User: The target is 5-hydroxyisourate hydrolase, an enzyme of uric acid breakdown. Where does this 90-residue minibinder sit on it?

Target sequence: MSGISTHVLDTSIGRPASGVRVVLEVHSAGKDWKVVGKGKTDADGRVASLLPAGAHLEPANYRLTFDVSSYFRAQKVASFYSEVSILFAVRDAAQHYHIPLLLSPYGYTTYRGS

Starting binder: SGGGASSKEEQEQIAADLKQLDEVFKLLVKTDYAEHMIDPAKDFIKIIKEYKKQYKDGKVRKELKKYEKLFKKALKKLKAKAAAKAAAQQ

The predicted pose of the binder on its target:
């Protein structure tokens, strides 16, 4: 099933990052970014579907934004980033796009998962 | 002279890709919570296979083969640790 998902792992403790708020936006040609989905990572650190039910993935640029500072604040851990935003292009709307975030207080990495 | 822009850009991208592999490998090795790192390990093995399709330079391909072996070994260790933990908690 096509769509956009994520998985946040807190690499400083080696566990899923639960309760991270995530916003998905799409950029239409010549227009501002539009919010098309919101989620919060579950106990396994996942948002299985950022697009709402019945929504279609379209070929476009997308942006995922993670509220990482609120997550670390709730853990009482000093951290650097206010938020993390990942821009990616969807060129084949029939595919599924899994975009994990490996997160620590002063660094992160992302990649296209499966 | 400094060579072509495509050569420099490719070299910079290769360096960034190899750096990410090294950083992720270190996370896989040092984790105390193996069950959560199994999926990242599987994902990066697939990523390394894609890099092998993308990069044709012989030295780069040799490094990618090395990382593929390292990540496969790490995945086996992660699975073994996760299974041992599950068995101990029966």
């Amino acid at each position: 099933m096509s769509g956009i998902s994520t998985h946040v792992l807190d690499t400083s403790i080696g566990r899923p990052a639960s309760g991270v708020r995530v916003v998905l936006e799409v950029h239409s040609a010549g227009k501002d970014w539009k919010v098309v989905g919101k989620g919060k990572t579950d106990a396994d650190g996942r948002v299985a579907s950022l697009l709402p039910a019945g929504a279609h993935l379209e070929p476009a640029n997308y942006r995922l934004t993670f509220d990482v500072s609120s997550y670390f604040r709730a853990q009482k851990v000093a951290s650097f980033y206010s938020e993390v935003s990942i821009l990616f292009a969807v060129r084949d709307a029939a595919q599924h796009y899994h975009i994990p975030l490996l997160l620590s207080p002063y660094g992160y990495t992302t990649y296209r998962g499966s | 002279s400094g060579g072509g822009a495509s050569s420099k850009e490719e070299q910079e991208q290769i360096a960034a890709d190899l750096k990410q592999l090294d950083e992720v490998f270190k996370l896989l090795v040092k984790t105390d919570y193996a069950e959560h790192m199994i999926d990242p390990a599987k994902d990066f093995i697939k990523i390394i296979k894609e890099y092998k399709k993308q990069y044709k330079d012989g030295k780069v391909r040799k490094e990618l083969k090395k990382y593929e072996k390292l990540f496969k070994k790490a995945l086996k260790k992660l699975k073994a640790k996760a299974a041992a933990k599950a068995a101990a908690q029966q």

Reply: The site combines target L9, T11 and I13 to P16 with R46, L102 and the C-terminal stretch from T109 to S114. The binder covers these strands and loops with its first two helices and the loop between them. All structures and outcomes here are computed predictions, not laboratory measurements.

Each trial edits the template, meaning the best binder so far, which is initially the starting design.

User: Trial 1 makes V24M, Y33L and D43T. What happens?

Reply: Binder V24, in helix 1, grazes target L102 and T109, while loop residue Y33 rests on target I13, G14 and R15. D43, in helix 2, touches target Y111 and G113 and hydrogen-bonds to S114. Computed binding goes down sharply, with no reliable placement of the binder. Threonine may be unable to reproduce the aspartate's hydrogen bonds, but any of the edits could be responsible.

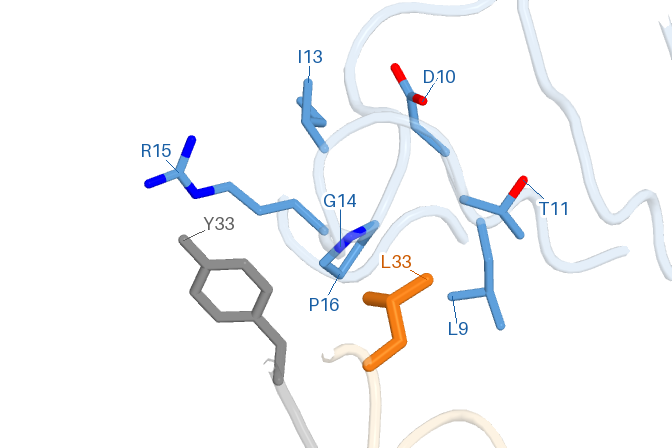
Y33L is shown near target L9, D10, T11 and I13 to P16, with the old side chain gray, the new one orange and target residues blue. In every panel, a dashed line is a polar contact in that particular model; the discussion ignores those that don't recur across predictions.

User: What about trial 2, with L27H, D43Y and F44Y?

Reply: Binder L27, in helix 1, contacts target T11. D43 bonds to target S114 and, like its neighbor F44, lies against target Y111. The predicted effect is strongly negative, and the pose is uncertain. Adjacent tyrosines may crowd the target's C-terminal stretch.

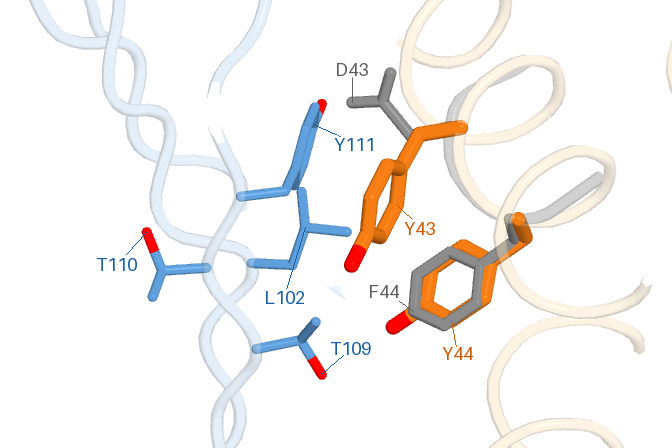
D43Y and F44Y appear with target L102 and T109 to Y111, the old binder overlaid on the new pose.

User: Trial 3 combines D39V, F44Y and I47V. How does it fare?

Reply: All lie in helix 2, where D39 forms a salt bridge with target R46, and F44 and I47 meet target Y111. Computed binding goes far down. The new contacts are unreliable, but valine cannot pair with arginine's charge, which may contribute.

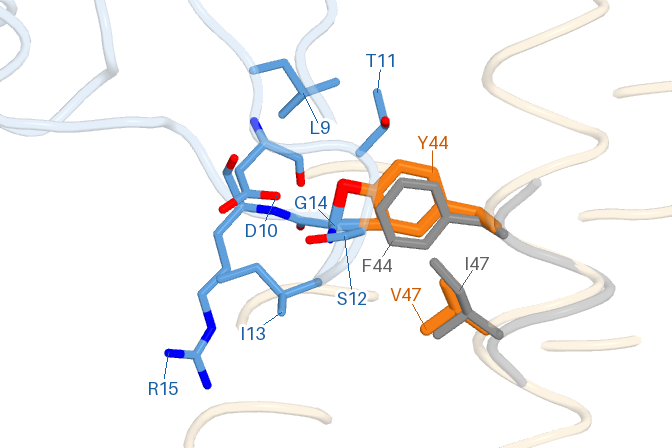
F44Y and I47V appear with target L9 to R15, the old binder overlaid on the new pose.

User: And D43L with I47A in trial 4?

Reply: Both original residues touch target Y111, and D43 also bonds to target S114. The predicted effect is large and negative, leaving no dependable pose. Leucine's side chain cannot hydrogen-bond and alanine has little reach, so both polar contact and packing probably suffer.

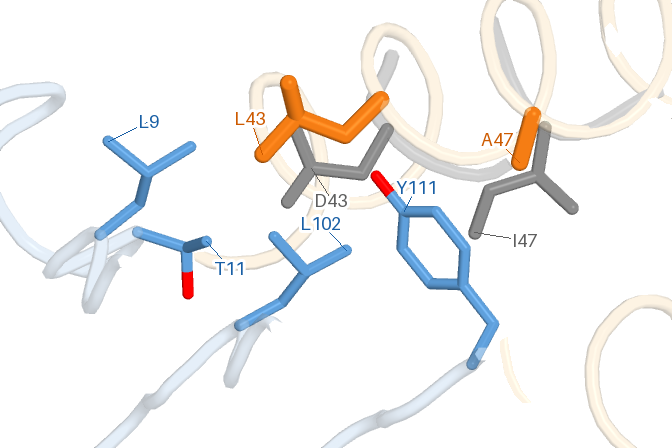
D43L and I47A appear with target L9, T11, L102 and Y111, the old binder overlaid on the new pose.

User: What do L27A and F44Y do in trial 5?

Reply: Binder L27 leans on target T11, and F44 on target Y111. Computed binding goes down steeply, and the placement is unresolved. Alanine may leave a gap, or tyrosine's hydroxyl may be hard to bury. F44Y recurs in these losses, but never alone.

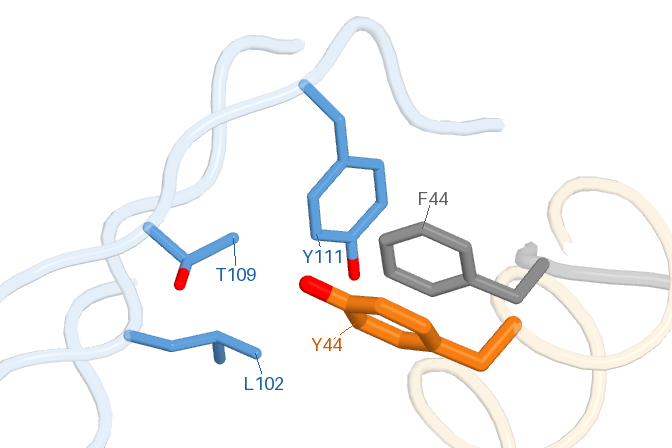
F44Y is shown with target L102, T109 and Y111.

User: Trial 6 pairs Q20N with L27Y. What follows?

Reply: Binder Q20, in helix 1, hydrogen-bonds to target T109 and the backbone of T110, while L27 meets target T11. The predicted effect is strongly negative, with no trustworthy pose. Asparagine keeps the amide on a shorter arm that may not reach, and tyrosine could be too bulky.

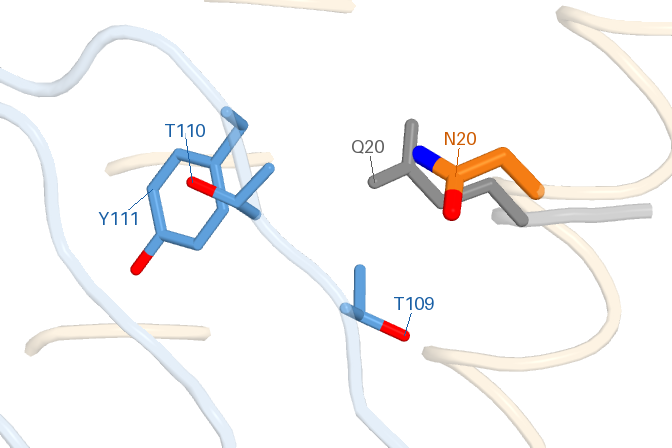
Q20N is shown with target T109, T110 and Y111.

User: How about Q20N, E23Q and K73I in trial 7?

Reply: Only Q20 has steady partners, target T109 and T110. E23 in helix 1 and K73 in helix 3 have none. Computed binding goes down heavily, and the binder's position is uncertain. This adds suspicion to shortening Q20, although removing the charges could act indirectly.

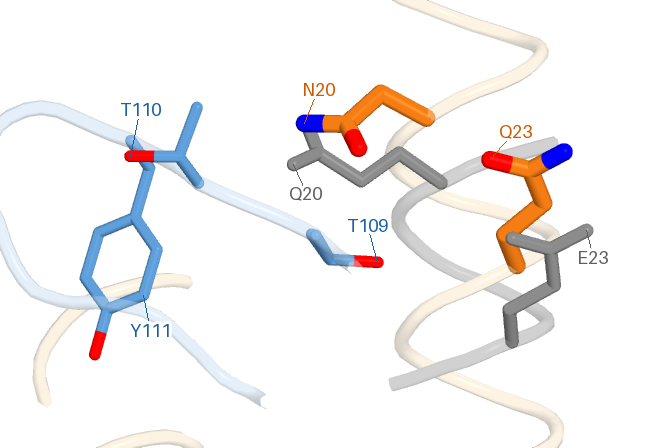
Q20N and E23Q are shown with target T109, T110 and Y111.

User: Trial 8 makes Y33H, D39I and K46Q. What is predicted?

Reply: Binder Y33 covers target I13 to R15, D39 pairs with target R46, and K46, in helix 2, hydrogen-bonds to target S114. The predicted effect is very negative. No pose is convincing, though losing the charged side chains that face the target is a plausible cause.

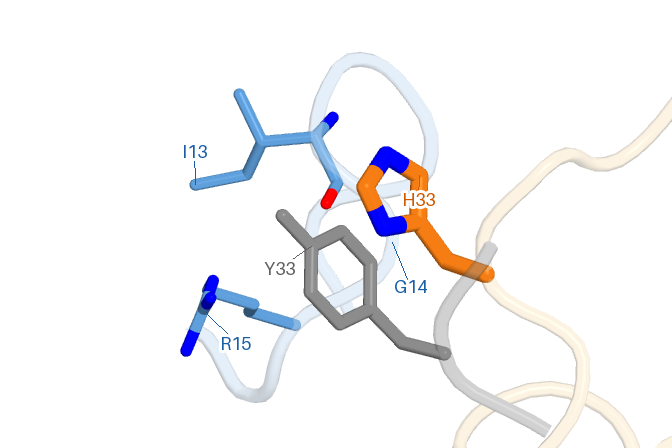
Y33H is shown with target I13, G14 and R15.

User: And trial 9, L27I with I47W?

Reply: Binder L27 touches target T11, and I47 touches target Y111. Computed binding goes down sharply, without a dependable pose. Isoleucine only moves leucine's branch point, whereas tryptophan adds considerable bulk, so crowding near target Y111 seems the likelier explanation.

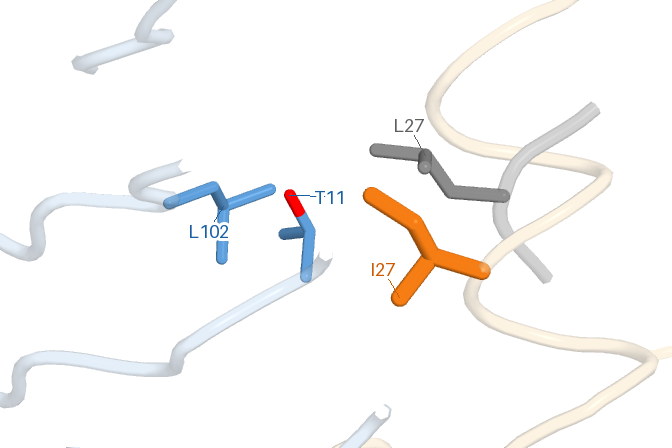
L27I is shown with target T11 and L102.

User: Trial 10 pairs Y33H with L64T. What happens?

Reply: Binder Y33 lies on target I13, G14 and R15, while L64, in helix 3, has no lasting target contact. Computed binding goes up greatly, and both edits enter the template.

H33 keeps target G14 and R15 but gives up I13, and T64 still has no steady partner. These contacts do not explain the gain. The smaller, more polar ring may suit the site, or T64 may adjust how the helices sit. Y33H was also part of the loss in trial 8, so the accompanying edits matter.

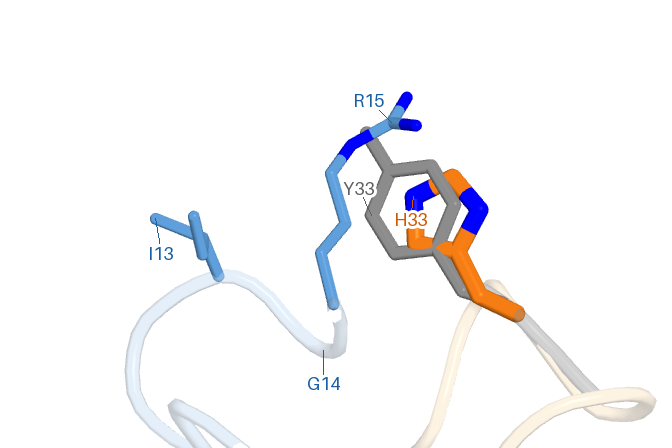
Y33H is shown beside target I13, G14 and R15.

User: What do H33N and P40M do in trial 11?

Reply: The template's H33 contacts target G14 and R15, and P40, in helix 2, sits against target L9. The predicted effect is strongly negative, with the placement in doubt. Asparagine lacks the ring's packing surface, and methionine may be too long for the space proline fills.

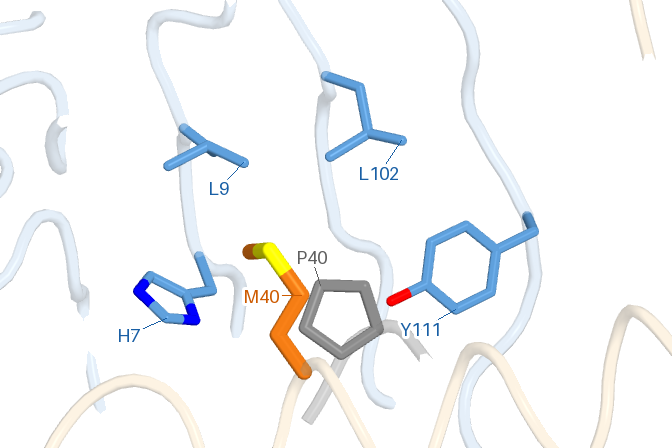
P40M is shown with target H7, L9, L102 and Y111.

User: And L27N with H33N in trial 12?

Reply: Binder L27 meets target T11, and H33 meets target G14 and R15. Computed binding goes far down, and no reliable interface emerges. Small polar amides probably replace these packing surfaces poorly, since burying them is costly without hydrogen-bond partners.

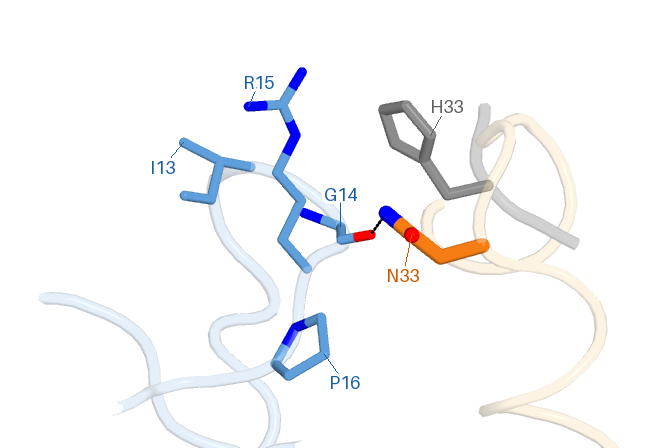
H33N is shown with target I13 to P16.

User: Trial 13 combines H33F, P40I and F44L. How does it fare?

Reply: Binder H33 rests on target G14 and R15, P40 on target L9, and F44 on target Y111. The predicted effect is large and negative, with an uncertain pose. All the replacements are hydrophobic, which suggests that a nonpolar surface is not enough without a matching shape.

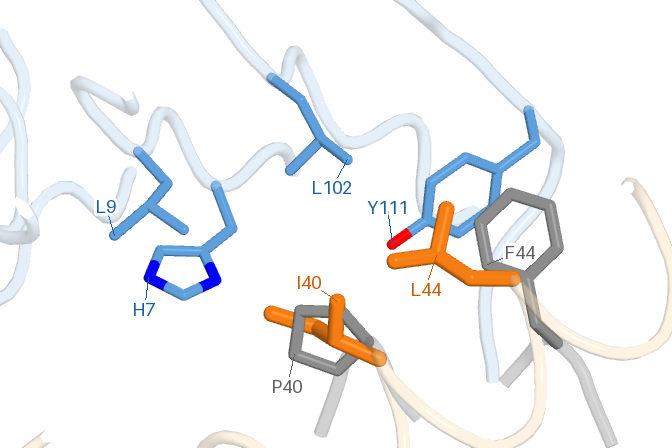
P40I and F44L are shown with target H7, L9, L102 and Y111.

User: What about H33S and D39S in trial 14?

Reply: Binder H33 lies against target G14 and R15, and D39 pairs with target R46. Computed binding goes down steeply. S33 still touches target G14 and gains a hydrogen bond to its backbone, but loses R15, while S39 has no steady partner. The new bond apparently cannot offset losing both the ring's packing and the salt bridge.

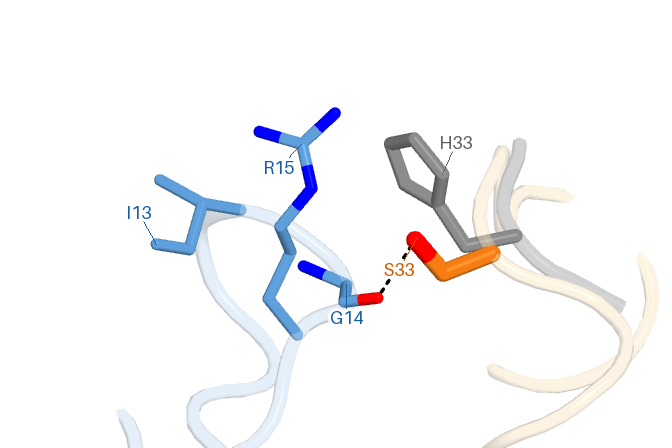
H33S is shown with target I13, G14 and R15.

User: Trial 15 makes L27P, F44V and I47V. What follows?

Reply: Binder L27 contacts target T11, while F44 and I47 share target Y111. The predicted effect is very negative, and the binder cannot be placed reliably. Proline may disrupt helix 1, and the smaller valines may leave target Y111 poorly covered.

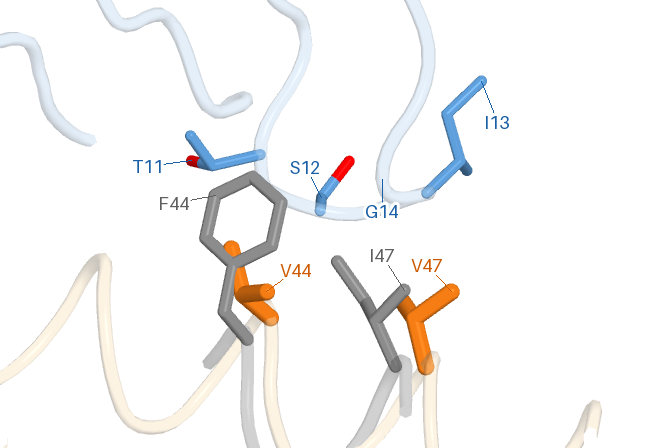
I47V and F44V appear with target T11 to G14, the old binder overlaid on the new pose.

User: And D39W with F44Q in trial 16?

Reply: Binder D39 supplies the salt bridge to target R46, and F44 the aromatic contact with target Y111. Computed binding goes down heavily, leaving the pose unsettled. The likely costs are a bulky neutral ring in place of a charge and a polar amide in place of nonpolar packing.

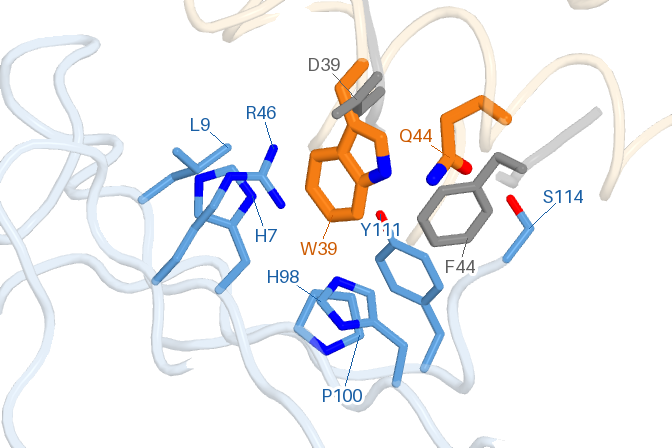
D39W and F44Q are shown with target residues including L9, R46, Y111 and S114.

User: Trial 17 combines L27I, K30G and H36Y. What is predicted?

Reply: Binder L27 touches target T11, and K30, also in helix 1, has no steady partner. H36, in helix 2, touches target P16 in this template. The predicted effect is positive, and all three edits are carried forward.

I27 keeps target T11, G30 makes no lasting contact, and Y36 spans target R15 and P16. Elsewhere, binder V24 now settles against target L102, and binder M37 against target L9 and G14. Tyrosine's broader ring plausibly suits the flat surfaces of arginine and proline, and the helices may sit more snugly, but no single edit can take the credit.

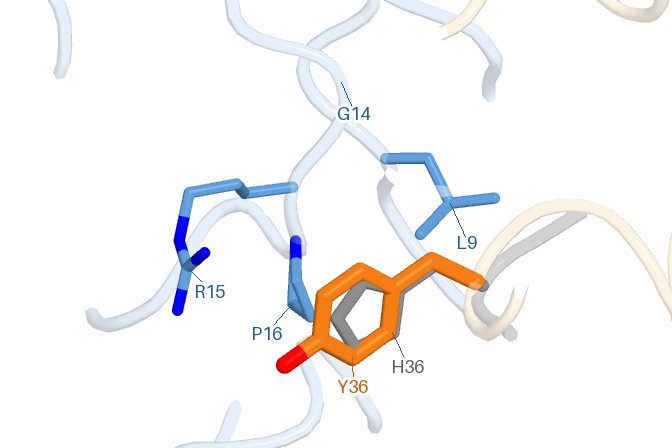
H36Y is shown with target L9, G14, R15 and P16.

User: What do P40V and K65R do in trial 18?

Reply: Binder P40 rests on target L9, while K65, in helix 3, has no steady target contact. Computed binding is essentially unchanged, so the template stays. V40 touches target L102 instead of L9, binder V24 loses its contact with L102, and R65 gains no partner. This looks like an even trade of hydrophobic contacts.

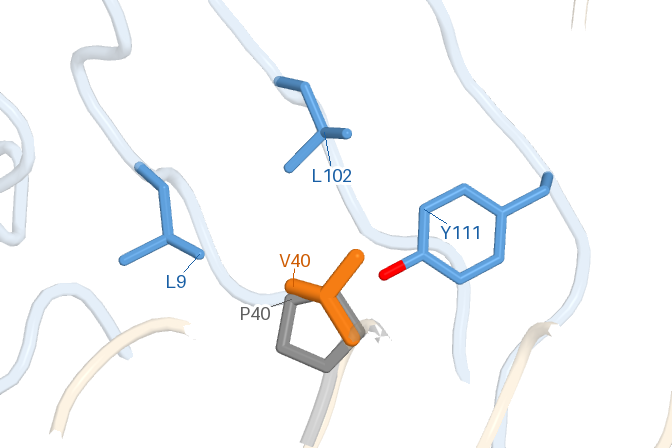
P40V is shown with target L9, L102 and Y111.

User: Which design is best overall?

Reply: It is the template from trial 17, carrying L27I, K30G, Y33H, H36Y and L64T. Its computed binding is far above the starting design's, and its interface is predicted with confidence.

Final binder: SGGGASSKEEQEQIAADLKQLDEVFKILVGTDHAEYMIDPAKDFIKIIKEYKKQYKDGKVRKETKKYEKLFKKALKKLKAKAAAKAAAQQ

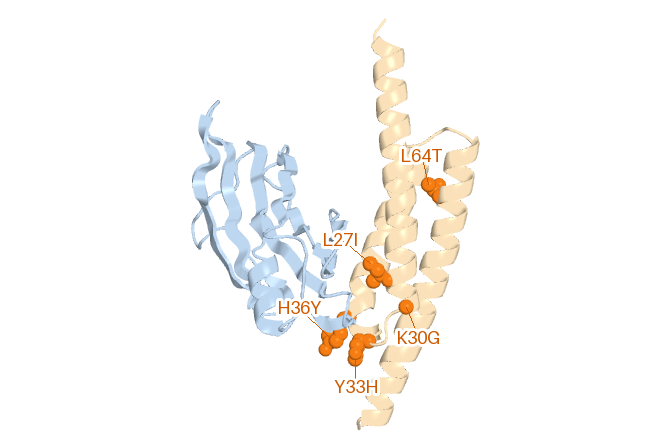
The whole final complex is shown with the target pale blue, the binder pale orange and side chains that differ from the start as orange spheres.

User: What does this target want from a binder?

Reply: Every trial changes several residues, so preferences at single positions are inferences. At the target's C-terminal stretch, the predictions favor polar contacts around nonpolar packing. Binder Q20 extends a long amide to target T109 and T110, binder D43 and K46 hydrogen-bond to target S114, and binder F44 and I47 cover target Y111. They also favor an acidic binder D39 opposite target R46.

Across target G14 to P16, the favored binder residues are the rings of H33 and Y36. Moderately sized nonpolar side chains complete the interface: binder V24 on target L102, isoleucine or leucine at 27 on target T11, and binder M37 and P40 on target L9, with valine apparently tolerated at 40.

The predictions disfavor combinations that shorten binder Q20, remove the aspartate at 39 or 43, or change the size or polarity of F44 or I47. They also weigh against those that replace H33 or put a tiny, polar, aromatic or helix-breaking residue at 27.